Side-chain changes in a minibinder against a DinB family protein

The target is a DinB family protein from Xanthomonadaceae.

Target sequence: MRADIHSVLKTWERENETTLEVFSRVPEGRNEQTVVPDKGWTLGGLVWHICISERWFCAEVMGARPAGDNEVPADEMPATVAEMAAAFQRSHAALMQAVAEQGEDWVDEAVDFYGNPWTRMELLNLMLRHEAHHRGQLSILMMVAGGQPPTIYGAPGINLEDAL

Starting binder sequence: SHARKLRAAIIFYRYETQEKDEELKKALLKAADIVAADDSEETREAVKEAIRKLGEKYGIEQFHVDYFKRLLDQ

Predicted starting complex, target first:
Amino acid sequence: MRADIHSVLKTWERENETTLEVFSRVPEGRNEQTVVPDKGWTLGGLVWHICISERWFCAEVMGARPAGDNEVPADEMPATVAEMAAAFQRSHAALMQAVAEQGEDWVDEAVDFYGNPWTRMELLNLMLRHEAHHRGQLSILMMVAGGQPPTIYGAPGINLEDAL
Amino acid sequence: SHARKLRAAIIFYRYETQEKDEELKKALLKAADIVAADDSEETREAVKEAIRKLGEKYGIEQFHVDYFKRLLDQ
Repeated sequence: MRADIHSVLKTWERENETTLEVFSRVPEGRNEQTVVPDKGWTLGGLVWHICISERWFCAEVMGARPAGDNEVPADEMPATVAEMAAAFQRSHAALMQAVAEQGEDWVDEAVDFYGNPWTRMELLNLMLRHEAHHRGQLSILMMVAGGQPPTIYGAPGINLEDAL
Repeated sequence: SHARKLRAAIIFYRYETQEKDEELKKALLKAADIVAADDSEETREAVKEAIRKLGEKYGIEQFHVDYFKRLLDQ
């Protein structure tokens, strides 16, 4: 396997684990709470957006479609974050497999995204940045509802005892 | 298919922007259903015009309107 393909798949696996940890911190029963004044944003809607975005990038934009199995439809948001997390774990596993099955040249081919040519490698990285971006929003916004986001990306020499 | 791509993009748009207007949602998904029933170039061109008008009526950013229309040309 090409080193760059191996690296992005490894990163994606780590991001999935981190995202699931953040999901686990969303307070129970708060998924429909509006958390941005004058906006209809809910914690549940944001969680579900993160969940469905991997399948949209992989299957719809890049064309890596997993075998047609029991997926929760994107327009049928589950009632709880726990159910969304379970659906996300299953779709992640299926999408990772669908991407890993492609030939090594597949990531170098360009597709149209919002009117511009993007390679699939660029889109895999954009998908991960998009997930991290919304996960950062989720981490802050869950505190409005009384949640406590986890410390993520622990690294040697980082002081994790700061005053949050 | 054009209809599948359009529908997927509409759902992504709704959650990316947290769009809550149910009449807009119904109208956009109906546009995808029309293409699903008849994927002729004439129908796709008519649906692109309907999408442009929805964008004006509901204030959808042009970036999203242009993308929806572009998916019907692929």

All structures and outcomes described here come from computation, and none has been measured in an experiment.

1. Q: With the starting design as the baseline, what does Y67M do in the binder's fourth helix? A: It is expected to hurt. Y67 rests against target W56 and Y114, and with methionine there the binder cannot be placed reliably. A flexible chain is probably a poor substitute for a flat ring among these aromatic neighbours. The baseline keeps Y67.

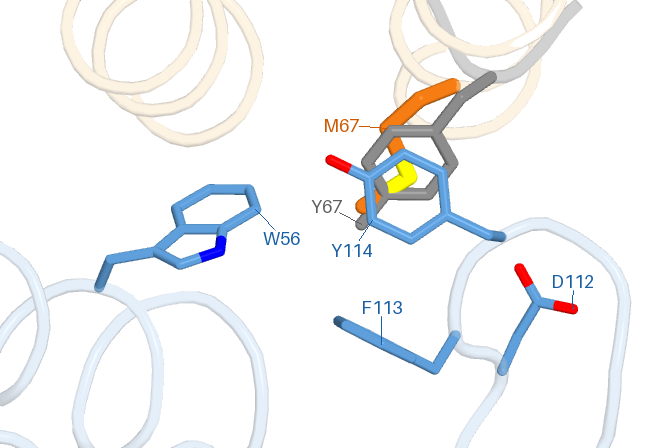
Y67M beside target W56, F113 and Y114, with the old side chain in gray, the new one in orange and target residues in blue. Dashes in these pictures mark polar contacts in a single prediction; the discussion ignores those that don't recur across predictions.

2. Q: How does Y15F+T17S, in the first helix, fare? A: The calculation strongly disfavors it. Binder Y15 lies against target W48, H49 and I52, while T17 only grazes target W41. The changes remove just a hydroxyl and a methyl group, yet no dependable complex emerges. The contacts do not explain so large a loss or show which change causes it, and the pair is dropped.

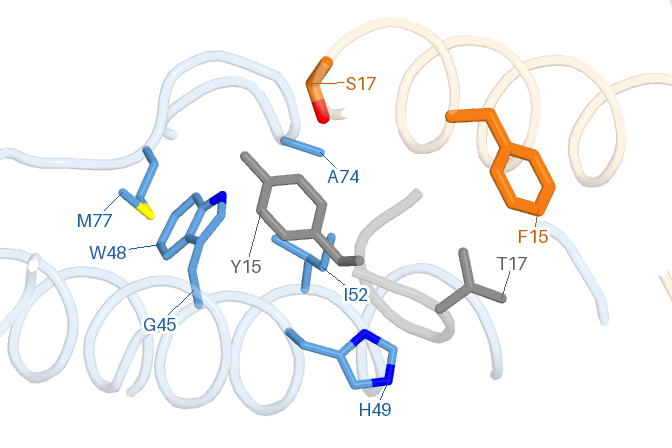
Y15F+T17S laid onto the earlier design's pose, near target W48, H49 and I52.

3. Q: What follows from F12Q+Y15F+Q18G+R70K, spanning the first helix, the loop after it and the fourth helix? A: This set is expected to help greatly and becomes the baseline. Binder F12 sat against target H49, W56 and H130; Q12 keeps W56 and uses its amide to hydrogen-bond to target S53. Binder F15 retains target H49 but trades W48 and I52 for W41, G45 and L46, adding a backbone hydrogen bond to W41. G18 gives up the glutamine's packing on target W41, and K70 preserves the salt bridge to target D112. Elsewhere, the backbone of binder E16 bonds to target K39, and binder Y67 shifts from target W56 to F113. The first helix seems to settle into a better seat, though no single change can be credited.

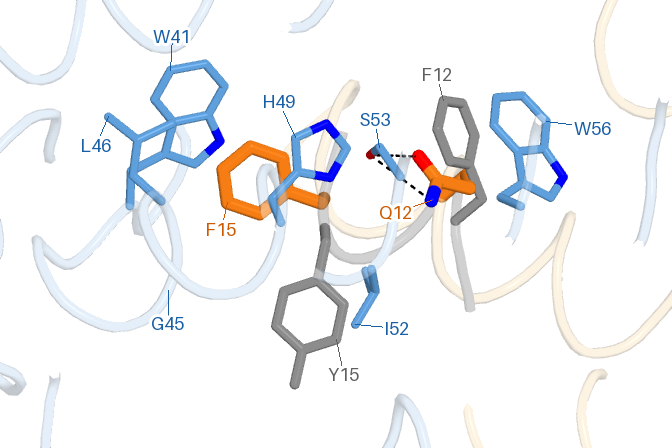
Y15F and F12Q among target W41, G45, L46, H49, S53 and W56.

4. Q: What happens with A8I+I11M+F15H+F63W? A: The combination is heavily disfavored and is set aside. In the baseline, binder A8 meets target E60, I11 meets target A74, F15 covers the target patch around W41 and H49, and F63 meets target Y114. The variant has no trustworthy placement. Extra bulk at 8 or 63, or a more polar ring at 15, could each be responsible.

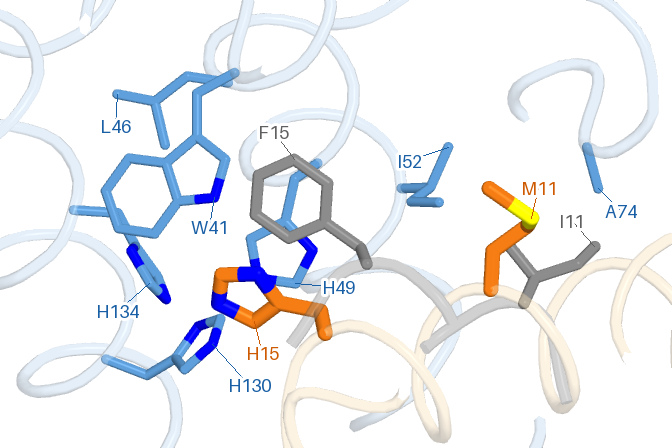
F15H and I11M with target W41, L46, H49 and A74.

5. Q: What is the effect of K20M+K70E, in the loop and the fourth helix? A: It is expected to hurt, so both lysines stay. Binder M20 packs against target K39 and G40, where lysine made only glancing contact. Binder E70 hydrogen-bonds to the backbone of target G115, and binder H64 gains a hydrogen bond to target Y114. However, the salt bridge to target D112 gives way to two neighbouring negative charges, which plausibly outweighs those gains.

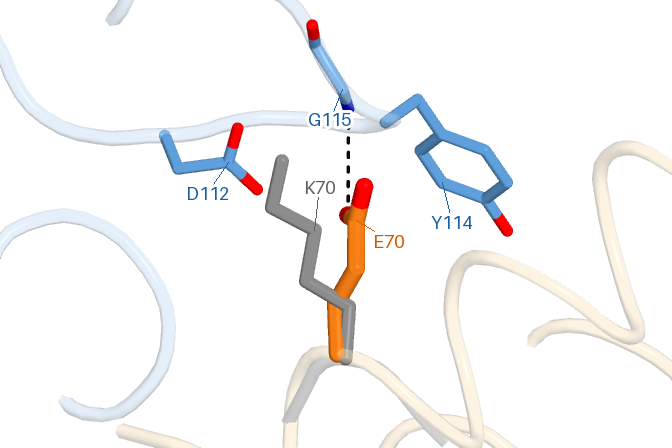
K70E next to target D112, Y114 and G115.

6. Q: How does the calculation judge R4G, near the start of the first helix? A: It disfavors the change by a wide margin. Binder R4 lies along target E60 and R65 and forms a salt bridge with E60, despite the like charge on R65. Glycine removes that side chain and may also loosen the helix. No reliable binding arrangement is predicted, and R4 stays.

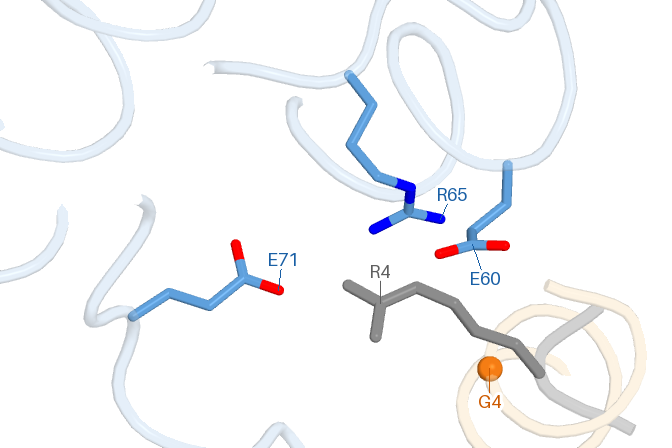
R4G near target E60, R65 and E71.

7. Q: What does F15I do on its own? A: It is expected to hurt badly. The binder's phenyl ring spreads over target W41, G45, L46 and H49, whereas the isoleucine variant finds no convincing fit. Hydrophobicity alone appears insufficient here, perhaps because a branched chain cannot offer the same broad, flat face. The baseline retains F15.

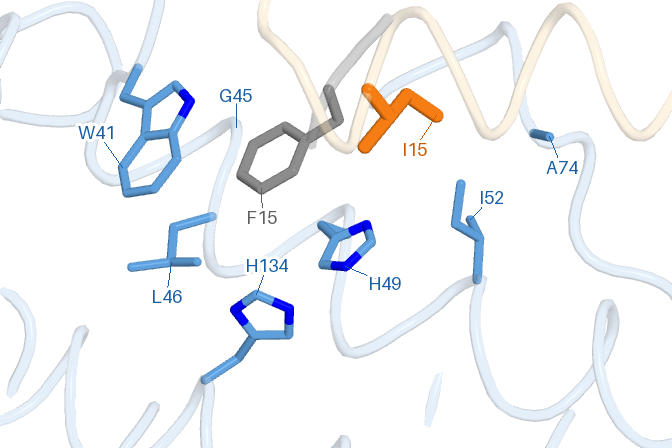
F15I facing target W41, G45, L46 and H49.

8. Q: Where does R4Q+Q12R+F15L+K20T leave the design? A: It is strongly disfavored, and the baseline stands. The binder loses the charge that pairs with target E60, the amide that bonds to target S53 and the ring beside target W41; K20 had little contact to lose. Arginine may also be too long for position 12. With the modelled complex uncertain, these possible costs cannot be separated.

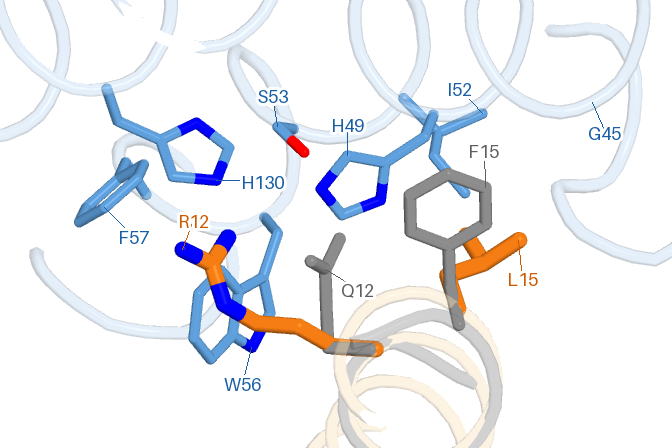
F15L and Q12R laid onto the earlier design's pose, with target H49, S53 and W56.

9. Q: What comes of exchanging one positive side chain for another in R4K? A: The exchange is expected to hurt. Binder K4 forms a salt bridge with target E71, but arginine's bridge to target E60 and its packing on E60 and R65 disappear. This suggests that arginine's reach and flat guanidinium group matter beyond its charge. R4 is kept.

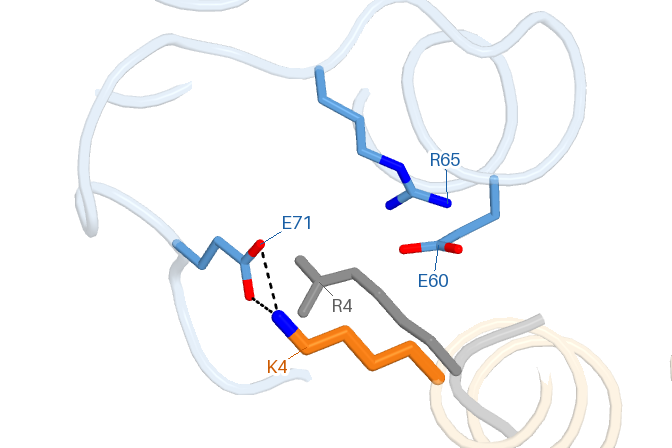
R4K with target E60, R65 and E71.

10. Q: How does E16M+K53I, in the first and third helices, compare with the baseline? A: The calculation disfavors it sharply, and neither change is kept. Binder E16 hydrogen-bonds to target H49, H130 and H134, a cluster of histidines well suited to a carboxylate. Methionine cannot reproduce that network, and the variant's position is unresolved. Binder K53 has no lasting target contact, so E16M is the likelier cause, although this round does not isolate it.

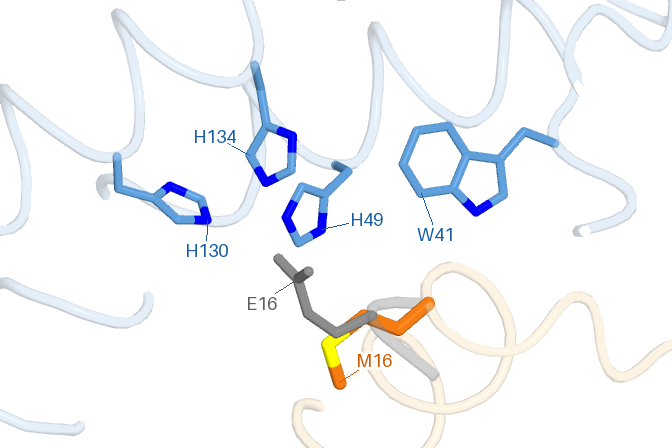
E16M beside target W41, H49, H130 and H134.

11. Q: What about R14L+E19I, in the first helix and the adjoining loop? A: The pair is favored and becomes the baseline. Neither position holds a steady contact with the target before or after, but nearby binder K20 gains a hydrogen bond to the backbone of target P37. Replacing two charged residues with hydrophobic ones may adjust how the loop sits, though their own contacts offer no explanation.

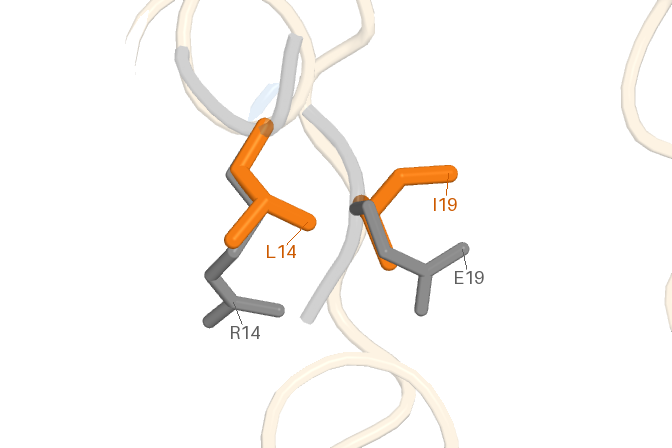
R14L+E19I, with no target residue close enough to be drawn.

12. Q: What results from R4H+F15V+G18S+K70N? A: These changes are expected to hurt severely and are discarded. Histidine and asparagine are unlikely to maintain the salt bridges from binder R4 to target E60 and from binder K70 to target D112. Valine offers much less surface than F15, and serine may restrict the loop at G18. The complex is too uncertain to show which matters most.

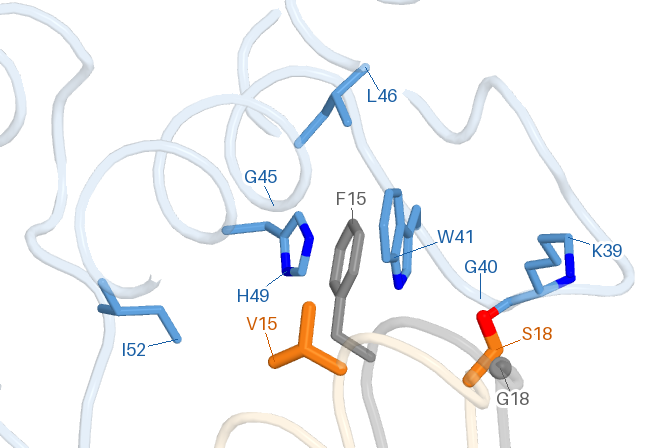
F15V and G18S near target K39, G40, W41 and H49.

13. Q: How does the design respond to K5M+A8R+F15L+F63M? A: The result is strongly disfavored, leaving the baseline as it is. Binder K5 only brushes target E60, while A8 sits against it. Arginine at 8 could complement that acid in principle, but may lack room. The set also removes the rings that meet target W41 and Y114. No credible placement remains to distinguish these explanations.

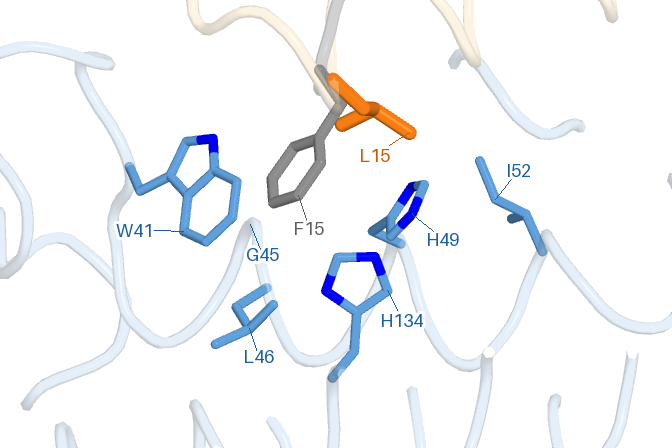
F15L laid onto the earlier design's pose, among target W41, G45, L46 and H49.

14. Q: What does the calculation make of R4E+A8Y+A9I+Y67W? A: It disfavors the set heavily, and none of it carries forward. Binder E4 would bring a negative charge toward target E60. The other changes enlarge side chains facing the target: A8 by E60, A9 at the edge of W56, and Y67 against F113 and Y114. Repulsion and crowding are both plausible, but there is no dependable structure to confirm either.

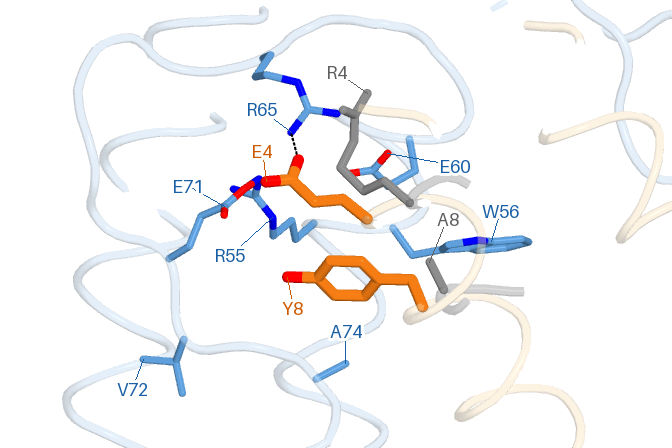
A8Y and R4E with target W56, E60, R65 and E71.

15. Q: What does T17S do alone, at the end of the first helix? A: It is expected to help and joins the baseline. Neither threonine nor serine steadily touches the target here, but binder K20 now packs against target K39 and G40, so the benefit may come indirectly through the loop. The same change belonged to the strongly disfavored pair in round 2. Both members of that pair are now in the baseline, which suggests that their effects depend on the surrounding sequence.

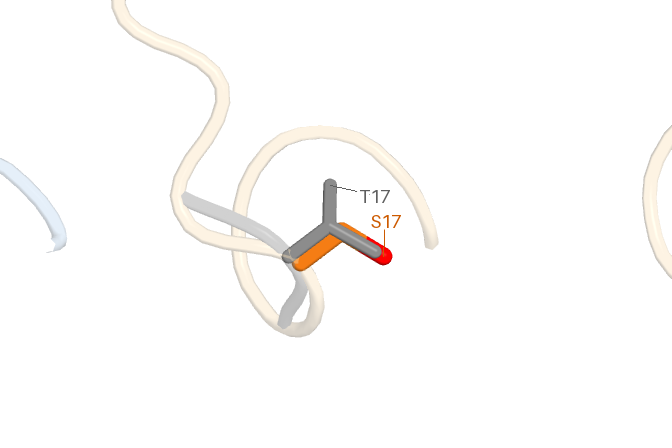
T17S, with no target residue near enough to be shown.

16. Q: What happens when Q12F+F15Y restores two starting residues? A: The reversal is expected to hurt greatly and is not adopted. Binder F12 contacts target H49, W56, F57 and H130 but cannot hydrogen-bond to S53. Y15 keeps the contacts of F15 and adds a hydrogen bond to the backbone of target L46. The backbone bond to target K39 passes from binder E16 to S17, and binder G18 bonds to target G40. Binder R4 also recovers its bridge to target E60, which had lapsed in the baseline. These added contacts do not explain the loss, though covering a polar site with a phenyl ring may be costly. The round supports Q12 and F15 as a pair without separating them.

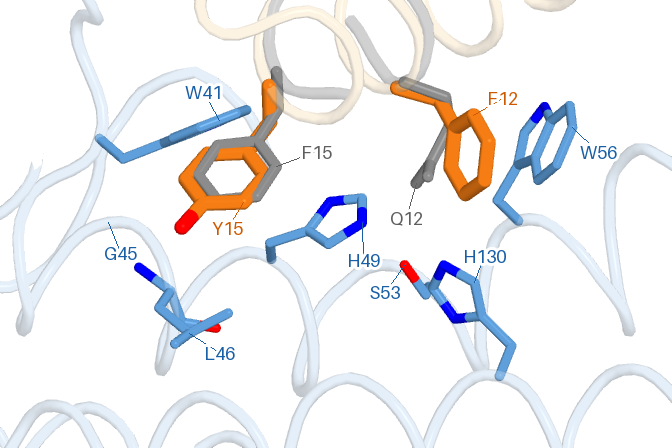
F15Y and Q12F among target W41, L46, H49, S53, W56 and H130.

The best design overall is the baseline from round 15, carrying F12Q+R14L+Y15F+T17S+Q18G+E19I+R70K. The calculation strongly favors it over the start and predicts its interface with confidence.

Final binder sequence: SHARKLRAAIIQYLFESGIKDEELKKALLKAADIVAADDSEETREAVKEAIRKLGEKYGIEQFHVDYFKKLLDQ

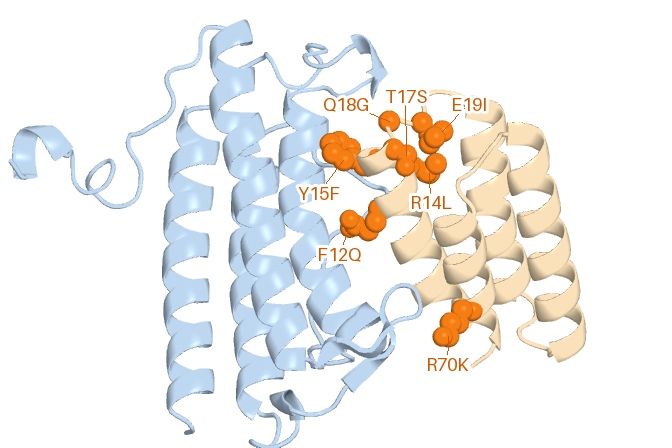
The whole final complex, with the target in pale blue, the binder in pale orange and side chains that differ from the start as orange spheres.

For this target, the predictions favor a first helix that presents glutamine at 12 to target S53 and W56, phenylalanine at 15 to target W41, G45, L46 and H49, and glutamate at 16 to target H49, H130 and H134. They prefer arginine at 4 beside target E60 over lysine or glycine. Binder R7 also pairs with target D75 in the final model, although it is never varied. On the fourth helix, they favor tyrosine at 67 against target F113 and Y114, accompanied by binder F63 and H64 on Y114, and a positive residue at 70 opposite target D112. Binder L14, S17 and I19 appear to contribute indirectly, perhaps by settling K20 against target P37, K39 and G40.

Single changes argue against replacing the ring at 15 with isoleucine or the ring at 67 with methionine. With less certainty, because the evidence comes from combined changes, the predictions also advise against bulk at 8, acids at 4 or 70, and removal of the carboxylate at 16.